# Mutating a nanobody against an MmcQ/YjbR family protein

The target was an MmcQ/YjbR family DNA-binding protein from Microbacteriaceae: MAVLDDVRALGAELERSYHAYVRGRLKFRVGQMVYVAFSLDEAVMGFAFPKEERAALVAGNPRKFQMPSESELRFNWVHADLAVLKPSEARELVVDAWRMVVPAKLARAYDLAHPTGPH

The starting binder was a nanobody, numbered here sequentially along its chain: QVQLQESGGGLVQAGGSLRLSCTTSGLLSIVRELSWFRQAPGEEREFVGAIDLISGDLDYADSVKGRFTISRDNAKNTFYLQMNSLKTEDTAVYYCAALRFAPGIRGQKPFYWGQGTQVTVSS

Modelled complex:
Amino acid sequence: MAVLDDVRALGAELERSYHAYVRGRLKFRVGQMVYVAFSLDEAVMGFAFPKEERAALVAGNPRKFQMPSESELRFNWVHADLAVLKPSEARELVVDAWRMVVPAKLARAYDLAHPTGPH
Amino acid sequence: QVQLQESGGGLVQAGGSLRLSCTTSGLLSIVRELSWFRQAPGEEREFVGAIDLISGDLDYADSVKGRFTISRDNAKNTFYLQMNSLKTEDTAVYYCAALRFAPGIRGQKPFYWGQGTQVTVSS
């Protein structure tokens, strides 16, 4: 089961990452890029994810992952049910999403410094 | 899956030049960055240089700046390391690597690695 407080802290600690609120919804940003967004009730986490792979992700675990709304389909984006995620899974998803919105050399530096991380 | 195969290693005199090639194949749309690393016996694997496939930005280790150049030929799915003004300290096995988007969900490692190609620089 995901712990919102764990991922909330991570969204402020990752390099160049900060919290923003839009209409009461928490979002994690790098510059102007939103890479994680929570529903107002904080039950759903939307996160940046390659759109070429998301149908397979959802099909592989439809209890955890859902396709985004129709208006979101054009973006690299997918939804997760926070009640079903383990805290470690949620942290990996947040780091994966952050990698998509930072320069590649920053993502590389993170992965070299964390060799036992998401792999 | 992404597959990487290095070629072009060999023996060269100090001050000489050599060009390494890395042929890439598989699902290249998931690759964020292509890079070169090297490892000498008894040493840790060390970063040499990289190209960000989204921005085209180049990054080089300080020890090779001005001597090594990274380039690509998209038509051949090939990634190059041009090594000039070689020194004996450049002797190592050279690896190409691909950093992928979003490795965590499928339990995949962030890097795919080639097998390596030996470069030996003699004095």
């Amino acid at each position: 089961m995901a712990v919102l407080d764990d991922v909330r802290a991570l969204g402020a600690e990752l390099e160049r990452s900060y919290h923003a609120y839009v209409r009461g919804r928490l979002k994690f940003r790098v510059g102007q890029m939103v890479y994680v967004a929570f529903s107002l009730d904080e039950a759903v986490m939307g996160f940046a994810f390659p759109k070429e792979e998301r149908a397979a992700l959802v099909a592989g675990n439809p209890r955890k992952f859902q396709m985004p709304s129709e208006s979101e389909l054009r973006f690299n984006w997918v939804h997760a049910d926070l009640a079903v995620l383990k805290p470690s899974e949620a942290r990996e998803l947040v780091v994966d999403a952050w990698r998509m919105v930072v320069p590649a050399k920053l993502a590389r530096a993170y992965d070299l410094a964390h060799p036992t991380g998401p792999h | 899956q992404v597959q990487l195969q290095e070629s072009g290693g060999g023996l060269v005199q100090a001050g000489g030049s050599l060009r390494l090639s890395c042929t890439t194949s598989g699902l290249l749309s998931i690759v964020r960055e292509l890079s070169w690393f090297r490892q000498a016996p008894g040493e840790e694997r060390e970063f040499v240089g990289a190209i960000d496939l989204i921005s085209g930005d180049l990054d080089y280790a300080d020890s090779v700046k001005g001597r090594f150049t990274i380039s690509r030929d998209n038509a051949k799915n090939t990634f190059y390391l041009q090594m000039n003004s070689l020194k004996t300290e450049d002797t190592a096995v050279y690896y190409c690597a691909a950093l992928r988007f979003a490795p965590g969900i499928r339990g995949q490692k962030p890097f795919y690695w080639g097998q390596g190609t030996q470069v030996t620089v003699s004095s």

The site was largely helical. The nanobody's CDR3 lay over target F49, P50 and the stretch from L93 to L112, while CDR1 and CDR2 met target A104 and R108. All structures and binding outcomes below came from computational prediction rather than measurement.

## 1. D59W and R106Y

With D59W in CDR2 and R106Y in CDR3, predicted affinity fell sharply. Binder D59 had formed a salt bridge with target R108, whereas binder R106 only grazed target A56. The variant could not be placed reliably. Losing the salt bridge was a plausible cause, although neither mutation was tested alone.

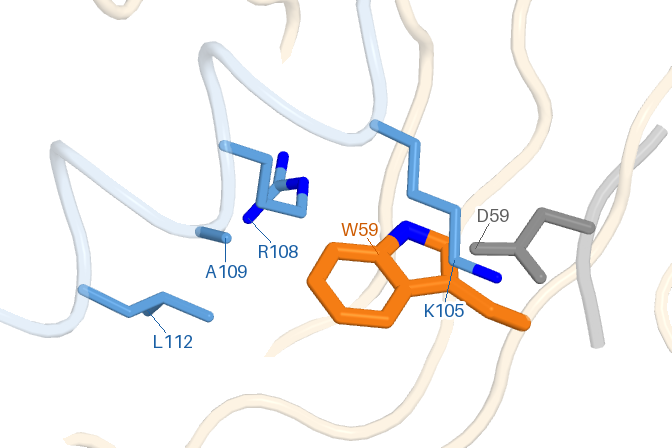
D59W near target K105, R108 and L112, with the old side chain gray, the new one orange and target residues blue. The close-ups each come from a single predicted structure, whose polar contacts are dashed; only those that persist from model to model count as bonds in the text.

## 2. P103V and I105V

The CDR3 mutations P103V and I105V improved predicted binding. V103 kept proline's packing against target R99 and added a backbone hydrogen bond to target D96, plausibly because valine has the amide hydrogen that proline lacks. V105 still touched target F49, L57 and L93. Binder R106 also replaced R100 as the salt-bridge partner of target E53. The pair was carried forward.

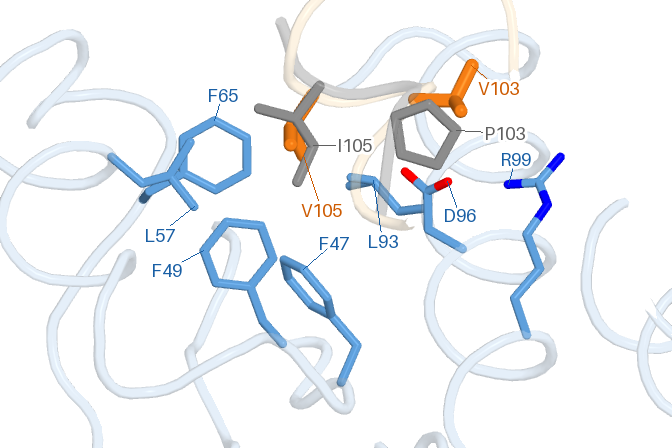
P103V and I105V with target F49, L57, L93, D96 and R99.

## 3. E33D and I54R

E33D in CDR1 and I54R in CDR2 left the modelled hold on the target much looser than that of the current lead. Binder E33 had packed against target A104 and R108 and paired with the latter's charge; binder I54 had no consistent partner. No dependable binding mode emerged. The shorter aspartate may have fallen short of the arginine.

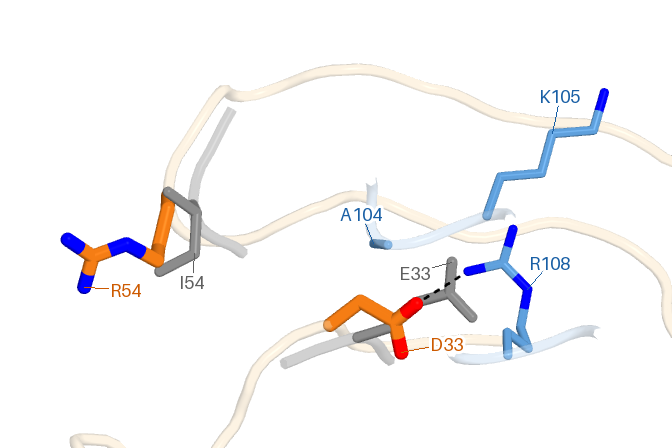
E33D and I54R beside target A104, K105 and R108.

## 4. K109R and P110L

For K109R and P110L in CDR3, the prediction was a large impairment. Binder K109 had only skimmed the target's tail, but P110 rested on target D111 and T116. The variant's placement was uncertain. Removing proline may have relaxed a useful bend in the loop.

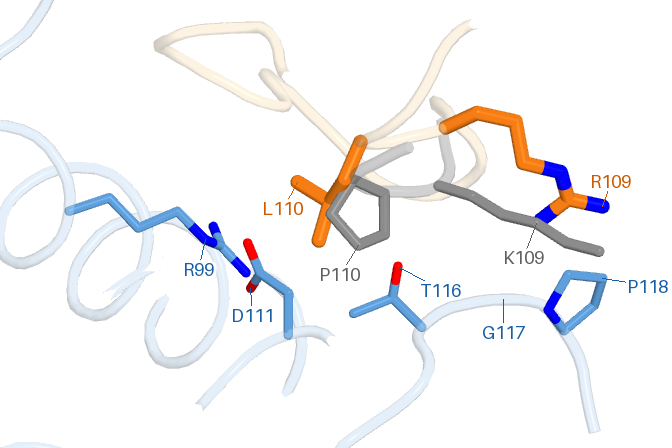
K109R and P110L near target R99, D111 and T116 to P118.

## 5. A50R and L99V

When A50R in CDR2 was combined with L99V in CDR3, expected affinity dropped steeply. Binder A50 had sat at the edge of target R108, and binder L99 against target A107, R108 and D111. No convincing complex formed. A second arginine could have repelled target R108, or valine could have left a gap.

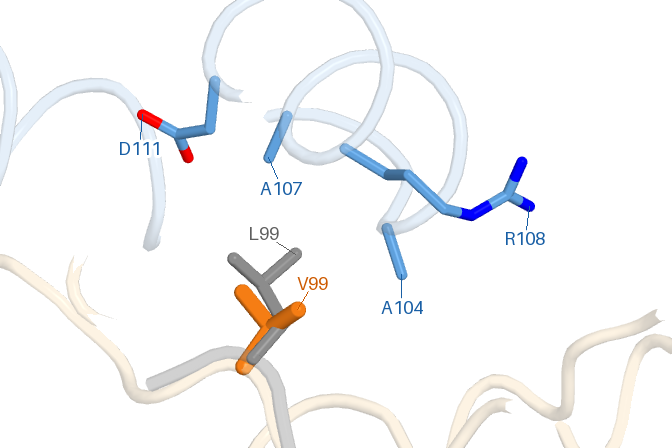
L99V, overlaid on the earlier design's pose, with target A104, A107, R108 and D111.

## 6. I30R and R32L

I30R and R32L, both in CDR1, strengthened computed binding. Binder I30 had merely packed against target E53; arginine added a salt bridge, while binder R106 lost its own to that glutamate. L32 gave up hydrogen bonds to the backbone of target R99 and V102 and packed on R99 instead. Removing a positive charge near that arginine may also have helped. Both mutations entered the current lead.

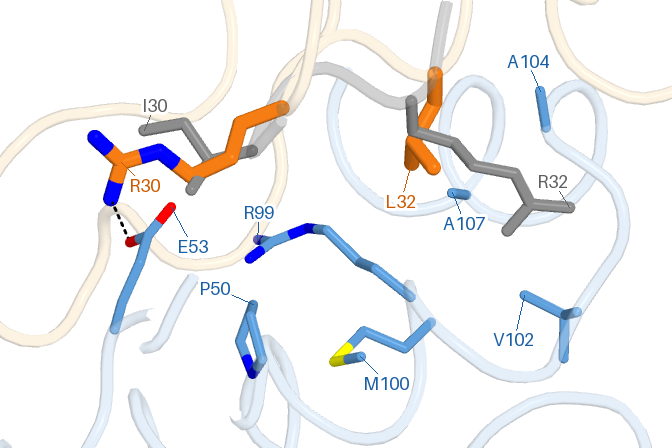
I30R and R32L with target E53, R99, V102 and A104.

## 7. K109S

K109S in CDR3 loosened the predicted hold relative to the current lead. Lysine had only brushed target P115, and serine found no steady partner. Farther off, binder A102 left target F49 and P50, and binder G104 lost its hydrogen bond to target D96. The local contacts did not explain these changes.

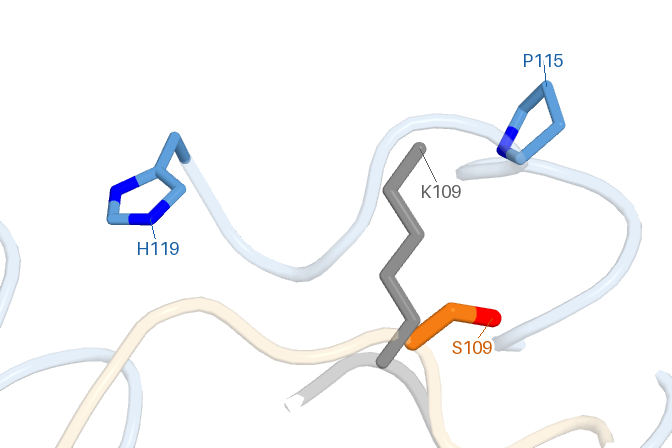
K109S near target P115 and H119.

## 8. L32W

The forecast for L32W in CDR1 was a severe impairment. Leucine had packed against target R99, but with tryptophan the binder had no well-defined position. Since this spot had accommodated both arginine and leucine, the broad, rigid ring was probably the wrong shape.

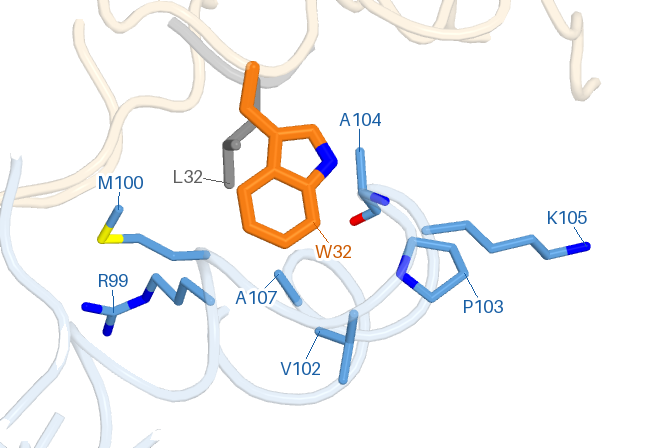
L32W, superimposed on the earlier design's pose, with target R99, M100 and V102 to K105.

## 9. K109T

With K109T in CDR3, predicted affinity stayed about level. A faint contact with target P115 gave way to an equally faint one with target T116. Positive charge thus seemed dispensable here, though why threonine fared better than serine was unclear. The current lead kept lysine.

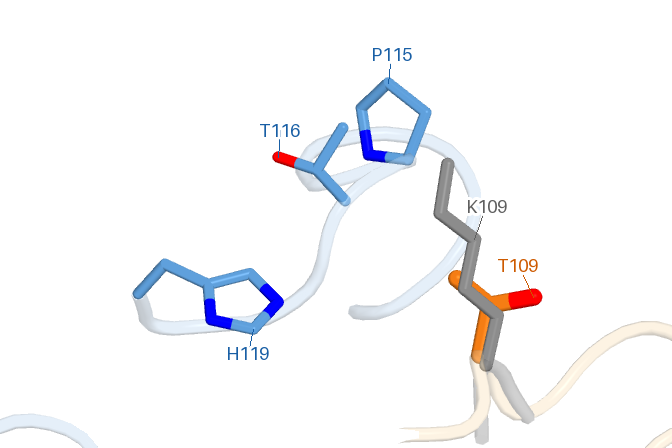
K109T near target P115, T116 and H119.

## 10. I54R

I54R alone improved modelled binding. Where isoleucine had made no lasting contact, this CDR2 arginine hydrogen-bonded to the backbone of target M100 and V102. Carbonyls exposed near the end of a helix suit a long, positively charged donor. The mutation was retained. Its success pointed to E33D as the liability in variant 3, although CDR1 had changed in the meantime.

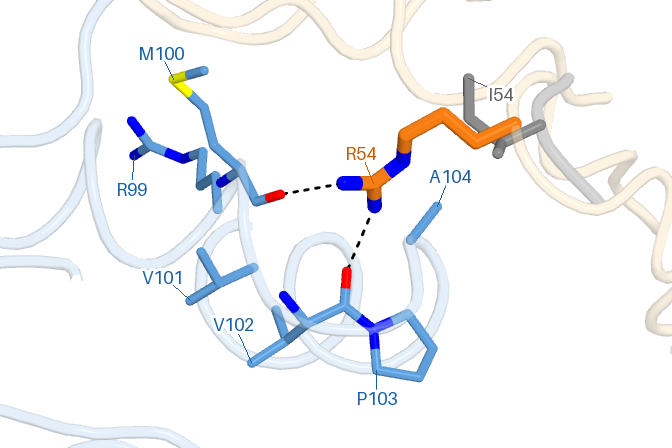
I54R beside target R99 to A104.

## 11. E33W and D59Q

E33W in CDR1 and D59Q in CDR2 left the expected hold far weaker than that of the current lead. Both binder acids had formed salt bridges with target R108, and neither replacement carried a charge. The variant did not settle into a credible complex, consistent with a need for acidic partners, though tryptophan's bulk could also have interfered.

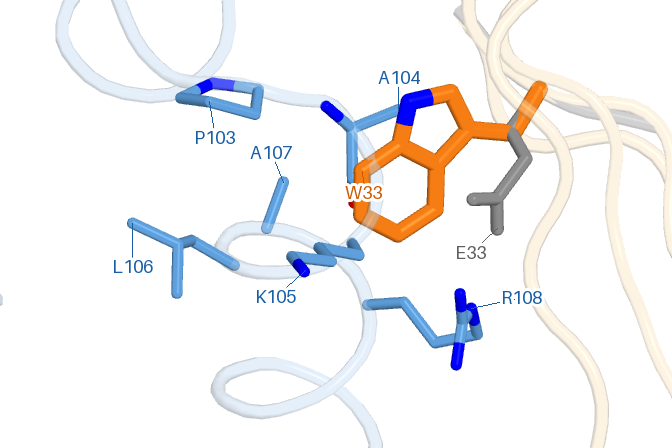
E33W, laid over the earlier design's pose, with target P103 to R108.

## 12. D52N

For D52N in CDR2, the computed result was a major impairment. Aspartate had packed against target A104 and hydrogen-bonded to its backbone; the asparagine variant had no reliable placement. The two side chains are similar in size, so the charge probably mattered: a carboxylate is well suited to capping amide groups at the start of a helix.

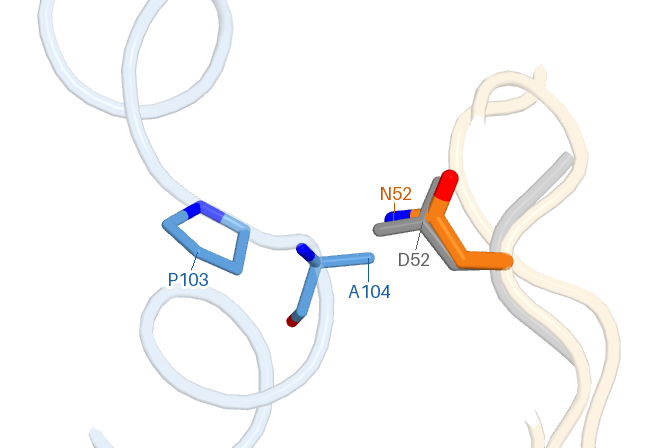
D52N, overlaid on the earlier design's pose, with target P103 and A104.

## 13. F101L and K109P

With F101L and K109P in CDR3, expected affinity barely moved. L101 kept the contact with target M100 and added target P50 and D96, while P109, like lysine, only skimmed the target's tail. Gains elsewhere, including a hydrogen bond from binder S29 to target E53, may have been offset as binder A102 lost packing and G104 its bond to target D96. Neither mutation was adopted from this variant.

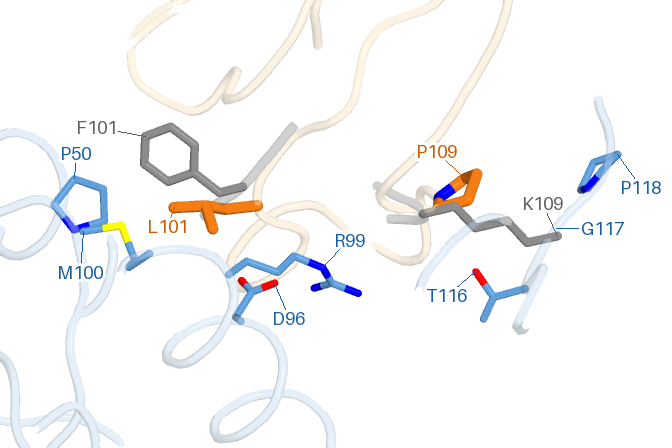
F101L and K109P with target P50, D96, R99, M100 and T116 to P118.

## 14. F111Y

F111Y in CDR3 made little difference to predicted binding. Both rings packed against target D111 and L112, and the added hydroxyl apparently contributed nothing. The current lead kept phenylalanine.

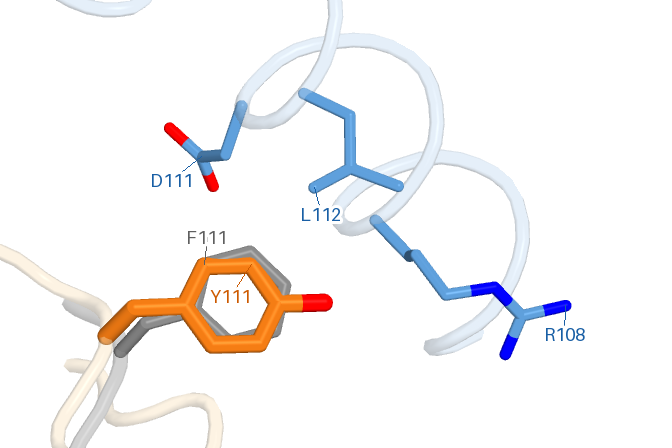
F111Y against target R108, D111 and L112.

## 15. F101L and A102L

F101L with A102L in CDR3 tightened the modelled hold over that of the current lead. L101 spread from target M100 onto D96 and R99. L102 kept its backbone hydrogen bond to target D96 and packed there, ceding target F49 and P50 to binder V103. Binder R54 gained a bond to the backbone of target R99, although V105 lost packing and G104 its hydrogen bond. Comparison with variant 13 suggested a role for A102L, but it was never tested alone. Both mutations were kept.

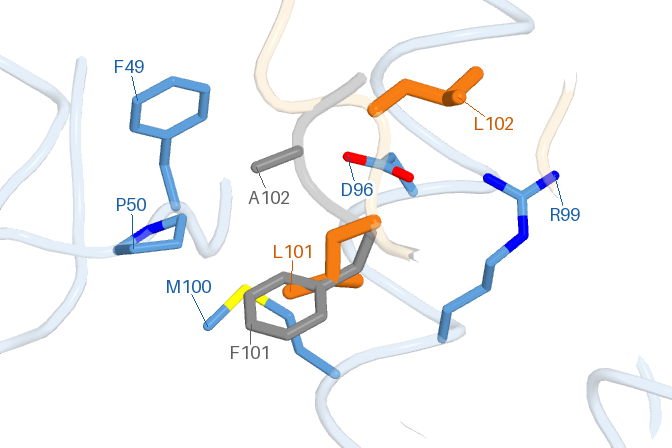
F101L and A102L with target F49, P50, D96, R99 and M100.

## 16. R54W and F111K

The prediction for R54W in CDR2 with F111K in CDR3 was a heavy loss of binding. Binder R54 had bonded to the backbone of target R99, M100 and V102, and binder F111 had covered target R108, D111 and L112. No trustworthy complex resulted. Tryptophan could hardly reproduce those bonds, and lysine put a positive charge near target R108; either could have been responsible.

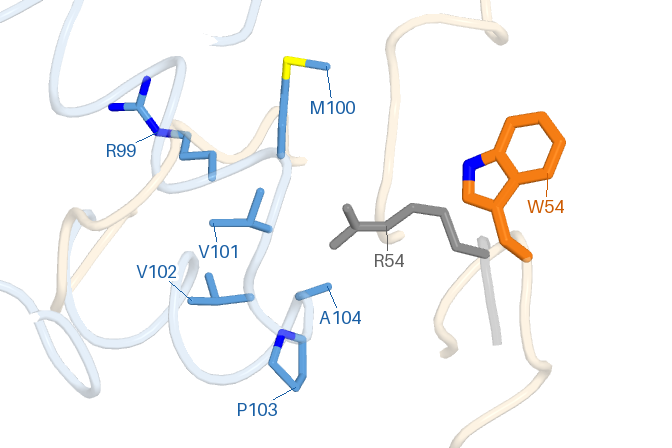
R54W, superimposed on the earlier design's pose, with target R99 to A104.

## The resulting design

Variant 15 was the best overall, with a confidently modelled interface and far better predicted binding than the starting nanobody. It carried I30R, R32L, I54R, F101L, A102L, P103V and I105V: QVQLQESGGGLVQAGGSLRLSCTTSGLLSRVLELSWFRQAPGEEREFVGAIDLRSGDLDYADSVKGRFTISRDNAKNTFYLQMNSLKTEDTAVYYCAALRLLVGVRGQKPFYWGQGTQVTVSS

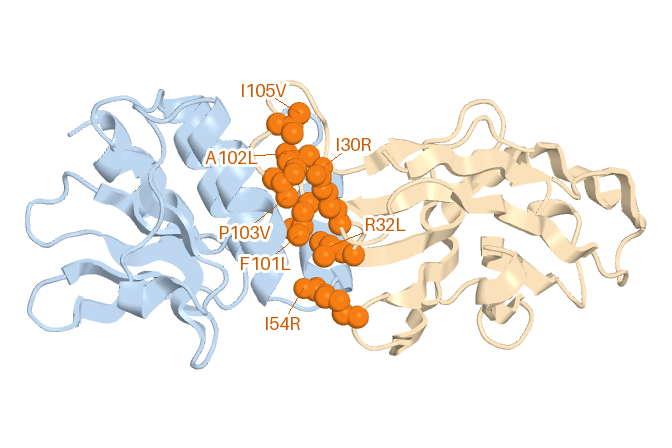
The whole final complex, with the target pale blue, the binder pale orange and side chains differing from the start as orange spheres.

## What the target wants

The predictions favored acids at binder positions 33 and 59, flanking target R108, and aspartate at 52, against the backbone of target A104. They favored arginine at binder 54, for the backbone of target R99, M100 and V102, and at 30, for target E53, though the latter gain was shared with R32L. Binder R106 finished paired with target E89 and E92.

For packing, the predictions favored aliphatic residues at binder 32, 99 and 101 to 103, with the backbone of 102 and 103 bonding to target D96. Binder P110 and an aromatic ring at 111 covered target D111, while framework F37 and F47 met target L112 and R108. Binder 109 offered no gain, and serine there was unfavorable.

The clearest mutations to avoid were tryptophan at binder 32 and asparagine at 52. Paired mutations also argued, less directly, against shortening or neutralizing the acids around target R108, or disturbing binder R54, L99, P110 and the ring at 111.